# Designing a minibinder for an HNH domain-containing protein

The target is an HNH domain-containing protein from Pseudomonadota.

Target sequence: MTEASKQPRSTYYQAFVRDKFRCVYCEKDILESFDSFAASHLDHLKPESARGPCEDVWNRVTACGVCNSLKGAYDPVPGEHVTEENFATAVANAKDYIQKKRHGEANTSYFRDYQYWLEESAKIKAQSKR

Starting binder: MDGEDFALEVLGEALDEPPDDPEERELVKAFARMVYEELYGPVATPEEAAEAERLLDAIDDPEAARRLVALFRRLRERRRQ

Backbone model:
């Protein structure tokens, strides 16, 4: 057989195609631009700090930059490993945690920074249009 | 990791052994077009742009897919100069 038929698909390929190139937590399409793709992460569903393996496709998911930052070191399956059987539950737990943070104090901090730089950018653009 | 190297690595794997599912195939094609339009189209000559469009349109053909990846690698090197 050809060498291609013997090579396992990379974790990146498997995760992106499984996840349809969408953040599993907020459904952002990471193919909407190269910047979105470049900012995306193959997030550790069980974090490295809780000994989540980096080589297991069931422990790796497509995440946009914001969701990855909000998830941080959250462990969706304390005392367990992520497996094919509990994958959907682990994702749902992480999604719930992230969505709560989006509406909580941490997201307020991101939102304040965004508003600040949005206003500063508008000032700079107005000055540059002379 | 360099995002351009990463993008070509993932795209190359997906085109070398495309998924069987038609929806997944369409996602791979969308990925290839995003890479071309965002990164490599701006540095392509008119001849290379015409070739890229033909190869993108014919991307289900494994020979066209291989030629597309080879063209993208050449254009990546040009971007880096």
């Amino acid at each position: 057989m050809t060498e291609a038929s013997k090579q396992p698909r990379s974790t990146y390929y498997q995760a992106f195609v499984r996840d349809k190139f969408r953040c599993v937590y907020c459904e952002k399409d990471i193919l909407e631009s190269f910047d979105s793709f470049a900012a995306s992460h193959l997030d550790h569903l069980k974090p490295e700090s809780a000994r989540g393996p980096c080589e297991d496709v069931w422990n790796r998911v497509t995440a946009c930059g914001v969701c990855n930052s909000l998830k941080g070191a959250y462990d969706p399956v304390p005392g367990e490993h992520v497996t094919e059987e509990n994958f959907a539950t682990a994702v749902a737990n992480a999604k719930d945690y992230i969505q709560k943070k989006r509406h909580g104090e941490a997201n307020t901090s991101y939102f304040r920074d965004y508003q600040y730089w949005l206003e500063e950018s508008a000032k700079i653009k107005a000055q540059s249009k002379r | 990791m360099d995002g351009e190297d990463f993008a070509l690595e993932v795209l190359g794997e997906a085109l070398d052994e495309p998924p069987d599912d038609p929806e997944e195939r369409e996602l791979v094609k969308a990925f290839a077009r995003m890479v071309y339009e965002e990164l490599y189209g701006p540095v392509a000559t008119p001849e290379e742009a015409a070739e890229a469009e033909r190869l993108l349109d014919a991307i289900d053909d494994p020979e066209a897919a291989r030629r597309l990846v080879a063209l993208f690698r050449r254009l990546r090197e040009r971007r880096r100069q």

All structures and binding outcomes here come from computer prediction, and none has been measured.

## The binder's first two helices and their connecting loop

What happens when the binder's second helix takes M34->V, E38->Q and L39->W?

Result: Predicted binding is weaker than for the parent, the best design so far. In the parent, all these positions touch the target's F34, and binder M34 also reaches target S33 and F37. Valine may be too short or tryptophan too bulky, but the mutant has no reliable pose and the replacements cannot be judged separately.

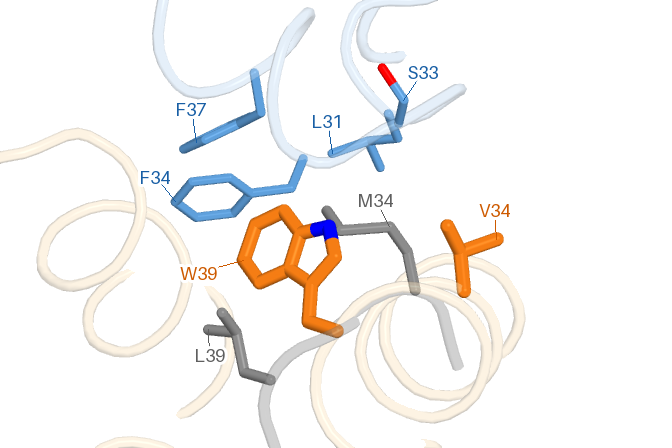
M34->V and L39->W near target L31, S33, F34 and F37, with old side chains gray, new ones orange and target residues blue. The close-ups each come from a single predicted structure, whose polar contacts are dashed; the text follows the consensus of the predictions, so the two can differ.

What does E9->D do in the binder's first helix?

Result: It weakens predicted binding. Binder E9 has no consistent contact to lose, so the contacts do not explain why the mutant cannot be placed with confidence.

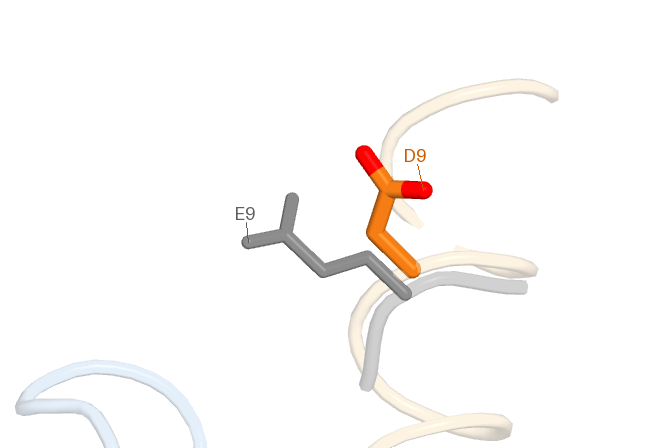
E9->D, with no target residue near enough to draw.

How does the binder respond to V10->T in the first helix, plus E17->D and P18->L in the following loop?

Result: The mutant is predicted to bind more weakly, and its pose is uncertain. In the parent, V10 rests on target F16, while E17 lies against target R9 and hydrogen-bonds through the backbone to R9 and Y13. Binder P18 only grazes the target. A polar threonine beside a ring, or a looser loop without proline, could be responsible.

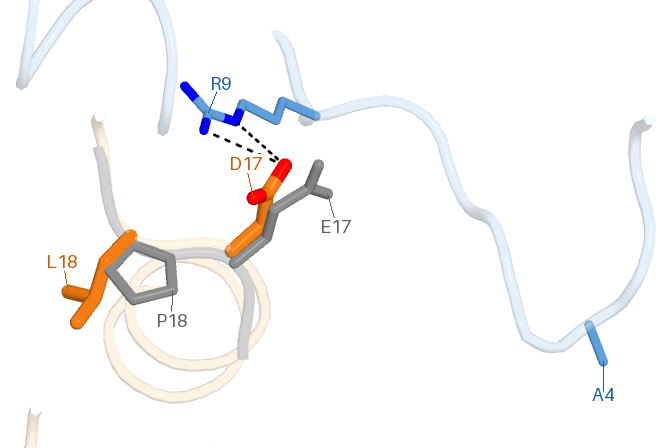
E17->D and P18->L with target A4 and R9.

What about F6->M, F31->M and M34->E, across both helices?

Result: Predicted binding weakens. The parent's F6 contacts target Y12, F16 and F37, its F31 contacts target F21, L31 and F37, and its M34 also meets F37. A charge on this oily surface is a plausible problem, though no dependable pose emerges and no single replacement can be blamed.

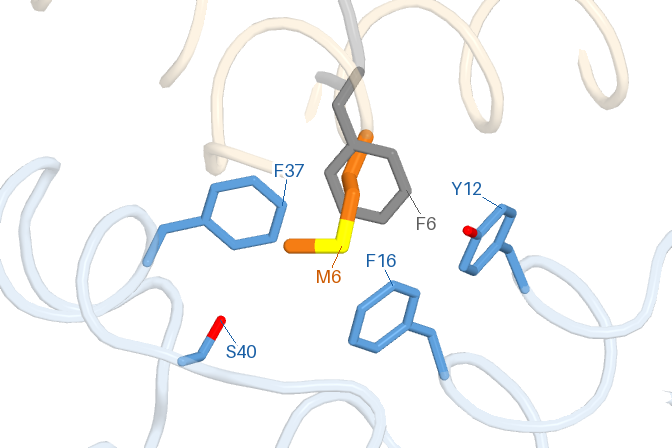
F6->M beside target Y12, F16, F37 and S40.

How does E13->D, in the first helix, fare?

Result: Binding is predicted to be weaker. Binder E13 hydrogen-bonds to the side chain and backbone of target S10. Aspartate keeps the charge but is a carbon shorter, so it may fall short, although the pose is too uncertain to check.

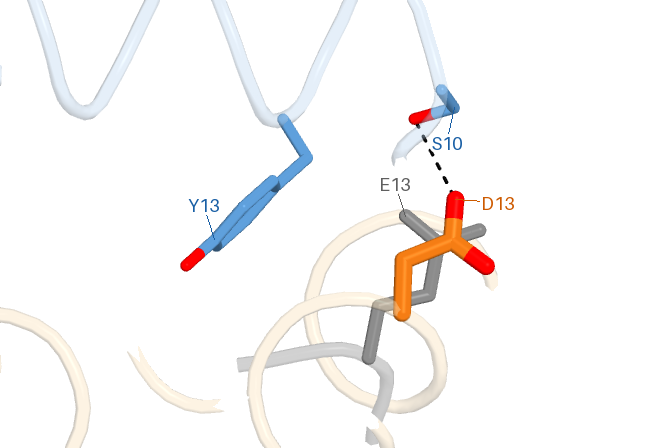
E13->D near target S10 and Y13.

And E13->S combined with L27->I and L39->A in the second helix?

Result: This mutant has weaker predicted binding and no trustworthy pose. The replacements shorten the side chain that bonds to target S10, reshape the one lying on target K20 and F21, and trim the one touching target F34. Any of these could contribute.

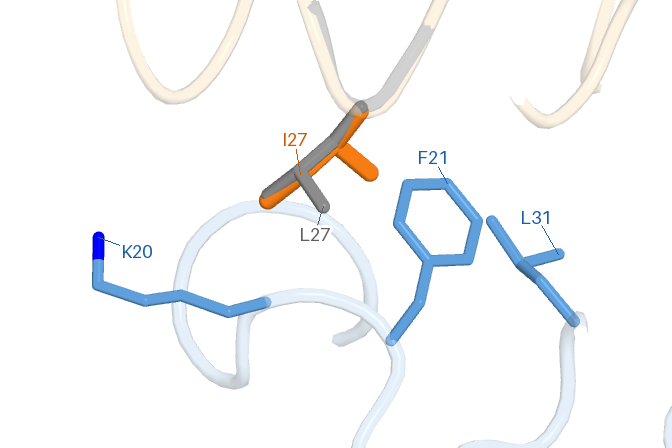
L27->I near target K20, F21 and L31, with the mutant laid onto the parent's pose.

## In and around the first helix

What follows from D5->E and L15->A in the first helix, with I59->L in a later loop?

Result: Predicted binding is much stronger, and the mutant becomes the parent. None of these positions has a steady target contact before or after. Elsewhere, binder E24 gains a salt bridge to target R9, and hydrogen-bonds to and packs against target Y13. Meanwhile binder V10 loses target F16, A14 loses its packing on target Y13, and E17 loses its backbone bond to Y13. The replacements may act indirectly, by changing how the helices settle, but their shares are unknown.

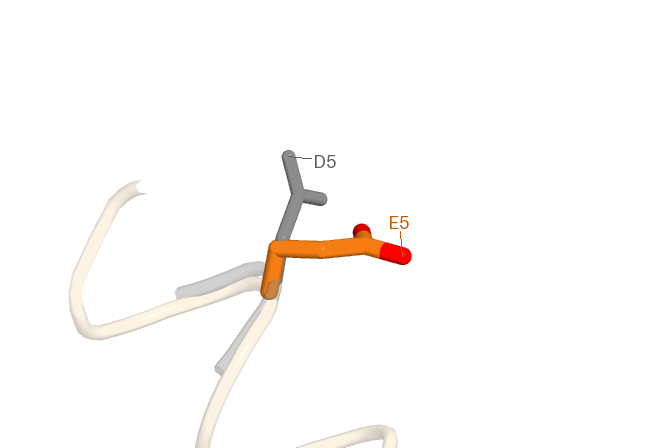
D5->E, with no target residue within drawing range.

What is the effect of A14->E in the same helix?

Result: Predicted binding becomes far weaker. Binder A14 just brushes target R9 and Y13. Glutamate might seem a natural partner for arginine, but this spot probably has little room for a long, charged side chain. There is no reliable pose to confirm that.

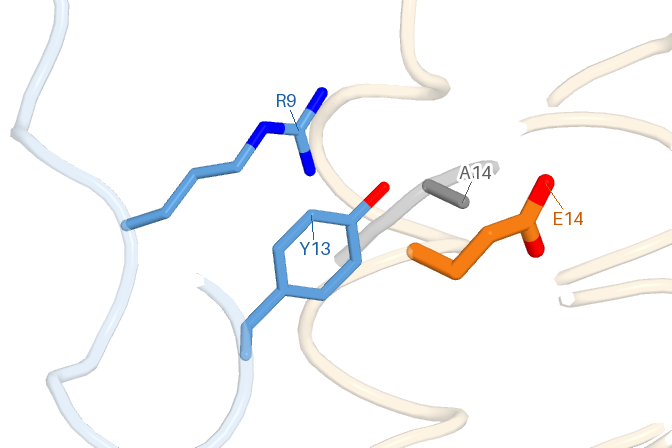
A14->E beside target R9 and Y13.

What does F6->M do on its own?

Result: It strengthens predicted binding and is carried forward. Binder M6 keeps the contacts with target F16 and F37, while binder M1 takes over the contact with target Y12. Flexible methionine may fit among these rings more easily than rigid phenylalanine. Its earlier appearance in a mutant with weaker predicted binding involved other replacements and a different parent.

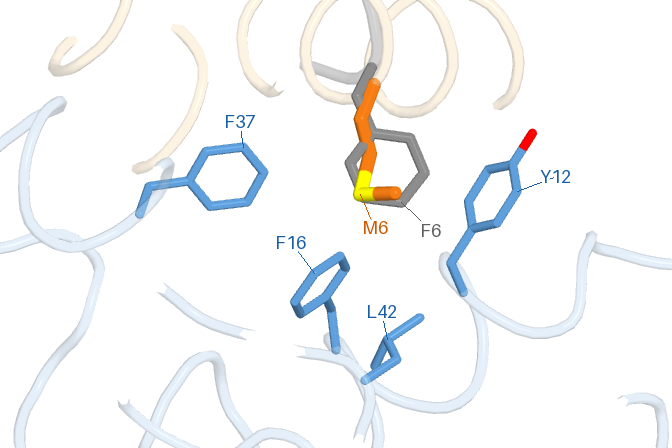
F6->M among target Y12, F16, F37 and L42.

## Around the target's R9 and Y13

How does E24->W, in the binder's second helix, turn out?

Result: Predicted binding drops sharply. The parent's E24 forms a salt bridge with target R9, hydrogen-bonds to target Y13 and packs against Y13 and V17. Tryptophan cannot supply the charge and may crowd the site, and the mutant finds no convincing pose.

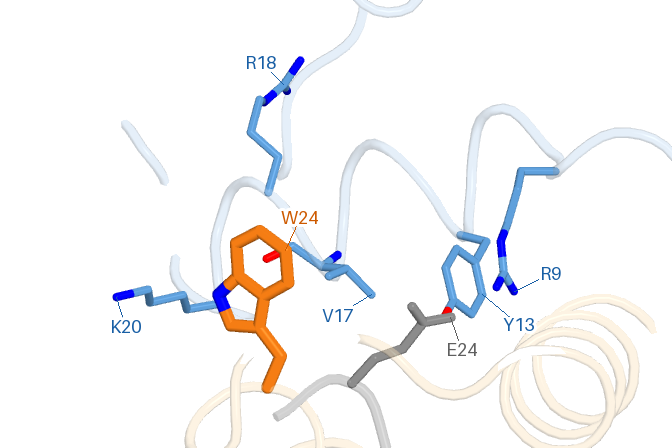
E24->W near target R9, Y13, V17, R18 and K20.

What about E24->V?

Result: Again, predicted binding is far weaker. Valine keeps the contact with target V17 but loses R9 and Y13. Binder D21 gains a salt bridge to target K20, while binder M34 and E38 lose contact with target S33. Since a large and a small hydrophobic residue both fare poorly, the site seems to need glutamate's polar tip.

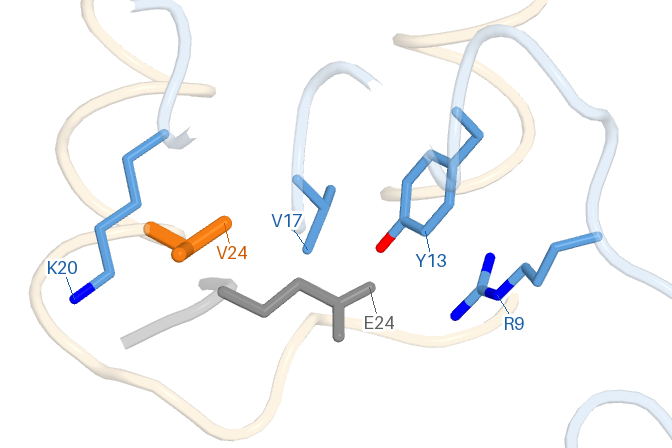
E24->V near target R9, Y13, V17 and K20.

What happens with E13->W in the first helix?

Result: Predicted binding is about the same, so the parent stays. Tryptophan trades hydrogen bonds with target R9 and S10 for packing against R9, S10 and Y13. Binder V10 and A14 regain their packing, while the salt bridges from binder E23 and E24 disappear. Gains and losses appear to cancel. Given the earlier aspartate and serine, reach may matter more here than charge.

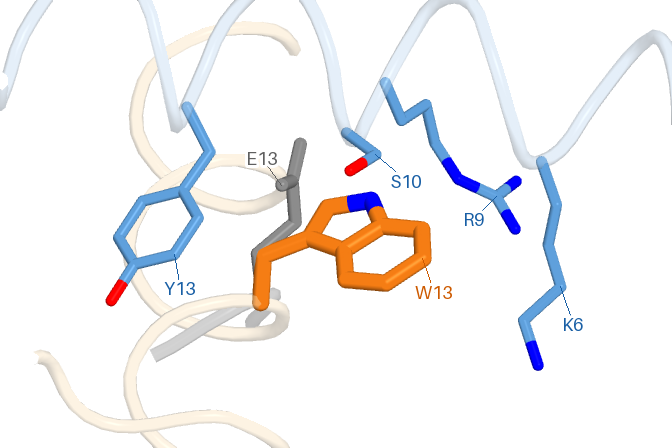
E13->W near target K6, R9, S10 and Y13, with the parent laid onto the new pose.

## Along both helix faces

How does L39->I, in the second helix, compare?

Result: The mutant is predicted to bind far more weakly. Isoleucine still touches target F34, but binder E38 loses its hydrogen bond to that residue's backbone, binder M34 loses target S33, and the bridge from binder E24 to target R9 breaks. Branching closer to the backbone may shift the helix, so leucine's exact shape seems to matter.

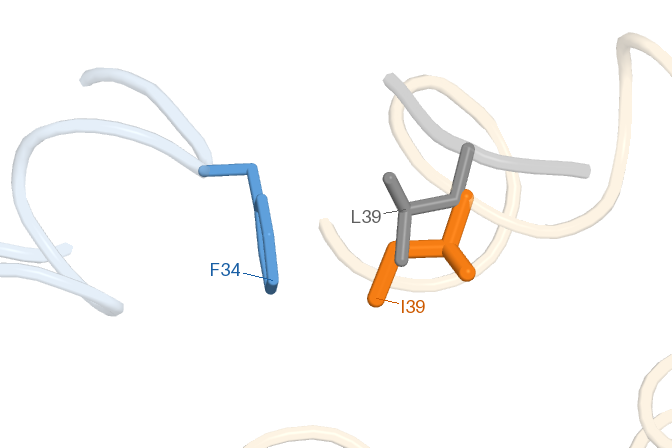
L39->I against target F34.

What does A7->P do in the first helix?

Result: Predicted binding is much weaker. Proline keeps alanine's contact with target F37, but binder M1 loses target Y12, M34 exchanges target S33 for F37, and E24 loses its bridge to target R9. Proline lacks the backbone NH needed within a helix, so distortion is a likely cause.

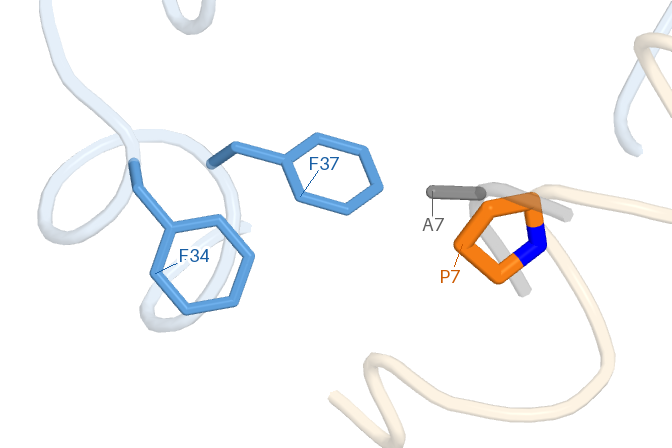
A7->P beside target F34 and F37.

What comes of E4->D and E9->G in the first helix, with E24->D in the second?

Result: They weaken predicted binding. Binder position 4 loses target F34, and position 9 loses a faint touch on target Y12. Binder D24 keeps target V17 but leaves R9 and Y13, pairing with target K20 as binder E23 lets go of it. Aspartate may be too short for the original partners, though glycine could also loosen the first helix.

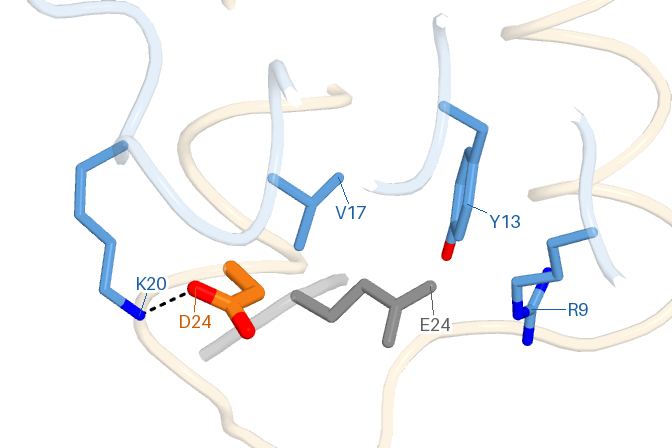
E24->D near target R9, Y13, V17 and K20.

How does the second helix take L27->E?

Result: Predicted binding falls steeply, and no credible pose remains. Binder L27 lies against target K20 and F21. Glutamate could in principle pair with the lysine, but the site probably wants a nonpolar surface against the ring and the lysine's carbon chain.

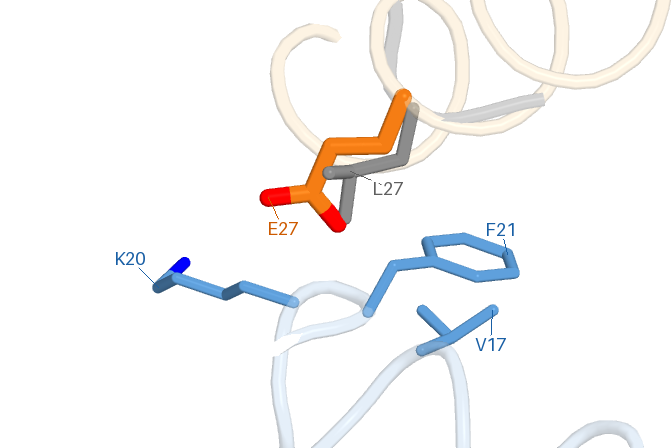
L27->E near target V17, K20 and F21.

## The first helix and its adjoining loop

What is the effect of G3->P, near the binder's amino terminus?

Result: Predicted binding is stronger, and this mutant is the new parent. Glycine hardly reaches target F34 and F37, whereas proline packs against target F34 and A38. Unlike position 7, this one lies in the helix's first turn, where proline needs no backbone NH and may add useful rigidity.

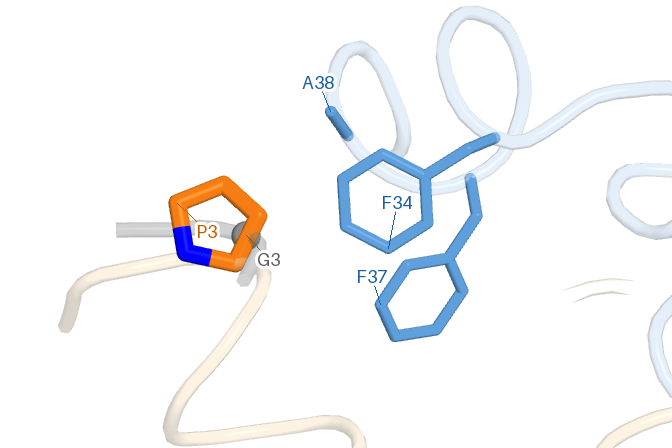
G3->P near target F34, F37 and A38.

What does E9->D do in this parent?

Result: Predicted binding is essentially unchanged, and the replacement is not kept. Binder D9 hydrogen-bonds to and packs against target Y12, where E9 had no steady contact, yet this brings no clear benefit. The same replacement weakened predicted binding in the starting design, so its effect depends on the parent.

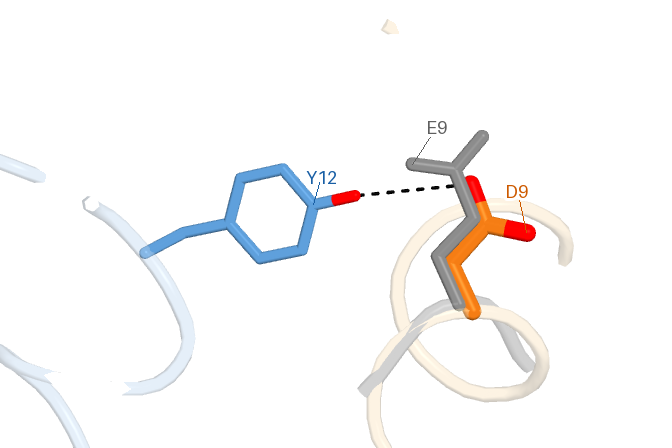
E9->D beside target Y12.

What about E17->M in the loop, with A52->F and V69->I in the third and fourth helices?

Result: Binding is predicted to be stronger, and all three are kept. Binder M17 preserves the contact with target K6 and the backbone bond to target R9, and adds packing against R9. Binder M34 gains target F37, while E4 loses target F34. Binder F52 and I69 make no steady target contact but might firm up the fold, so methionine cannot take sole credit.

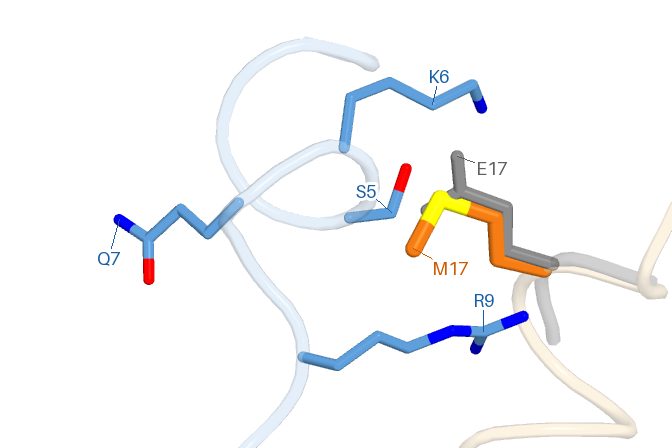
E17->M near target S5, K6, Q7 and R9.

## What this target wants from a binder

That last mutant is the best overall, with a confidently modelled interface and far stronger predicted binding than the start. It carries G3->P, D5->E, F6->M, L15->A, E17->M, A52->F, I59->L and V69->I.

Final binder: MDPEEMALEVLGEAADMPPDDPEERELVKAFARMVYEELYGPVATPEEAAEFERLLDALDDPEAARRLIALFRRLRERRRQ

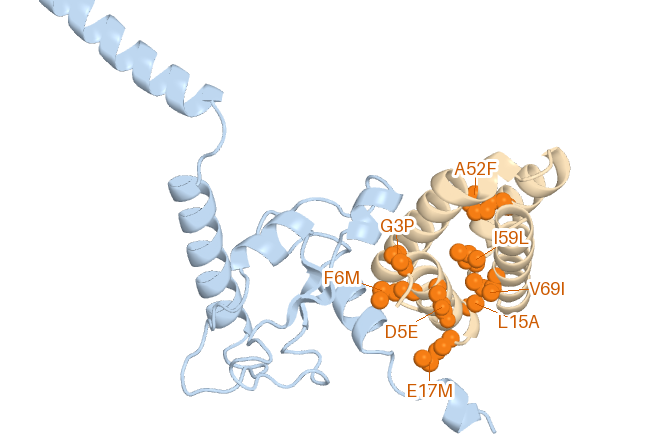
The final complex, with the target pale blue, the binder pale orange and side chains that differ from the start as orange spheres.

The predictions favor a nonpolar face over the target's aromatic residues. Binder P3, M6, A7 and V10 together cover target Y12, F16, F34, F37 and A38. From the second helix, binder L27, F31, M34 and L39 cover target F21, L31, F34 and F37. Shape counts: methionine is preferred to phenylalanine at binder position 6, and leucine to isoleucine at 39.

Around this face, the predictions favor long side chains. Binder E24 reaches target R9 and Y13, E23 pairs with target K20, and E38 bonds to the backbone of target F34. Binder position 13 accepts glutamate or tryptophan near target S10, and methionine at 17 fits along target K6 and R9.

The predictions argue against glutamate at binder positions 14 and 27, aspartate at 13, hydrophobic replacements at 24, and proline at 7, inside the helix. Positions away from the target also deserve attention, since a large predicted gain comes from replacements with no steady contact at all.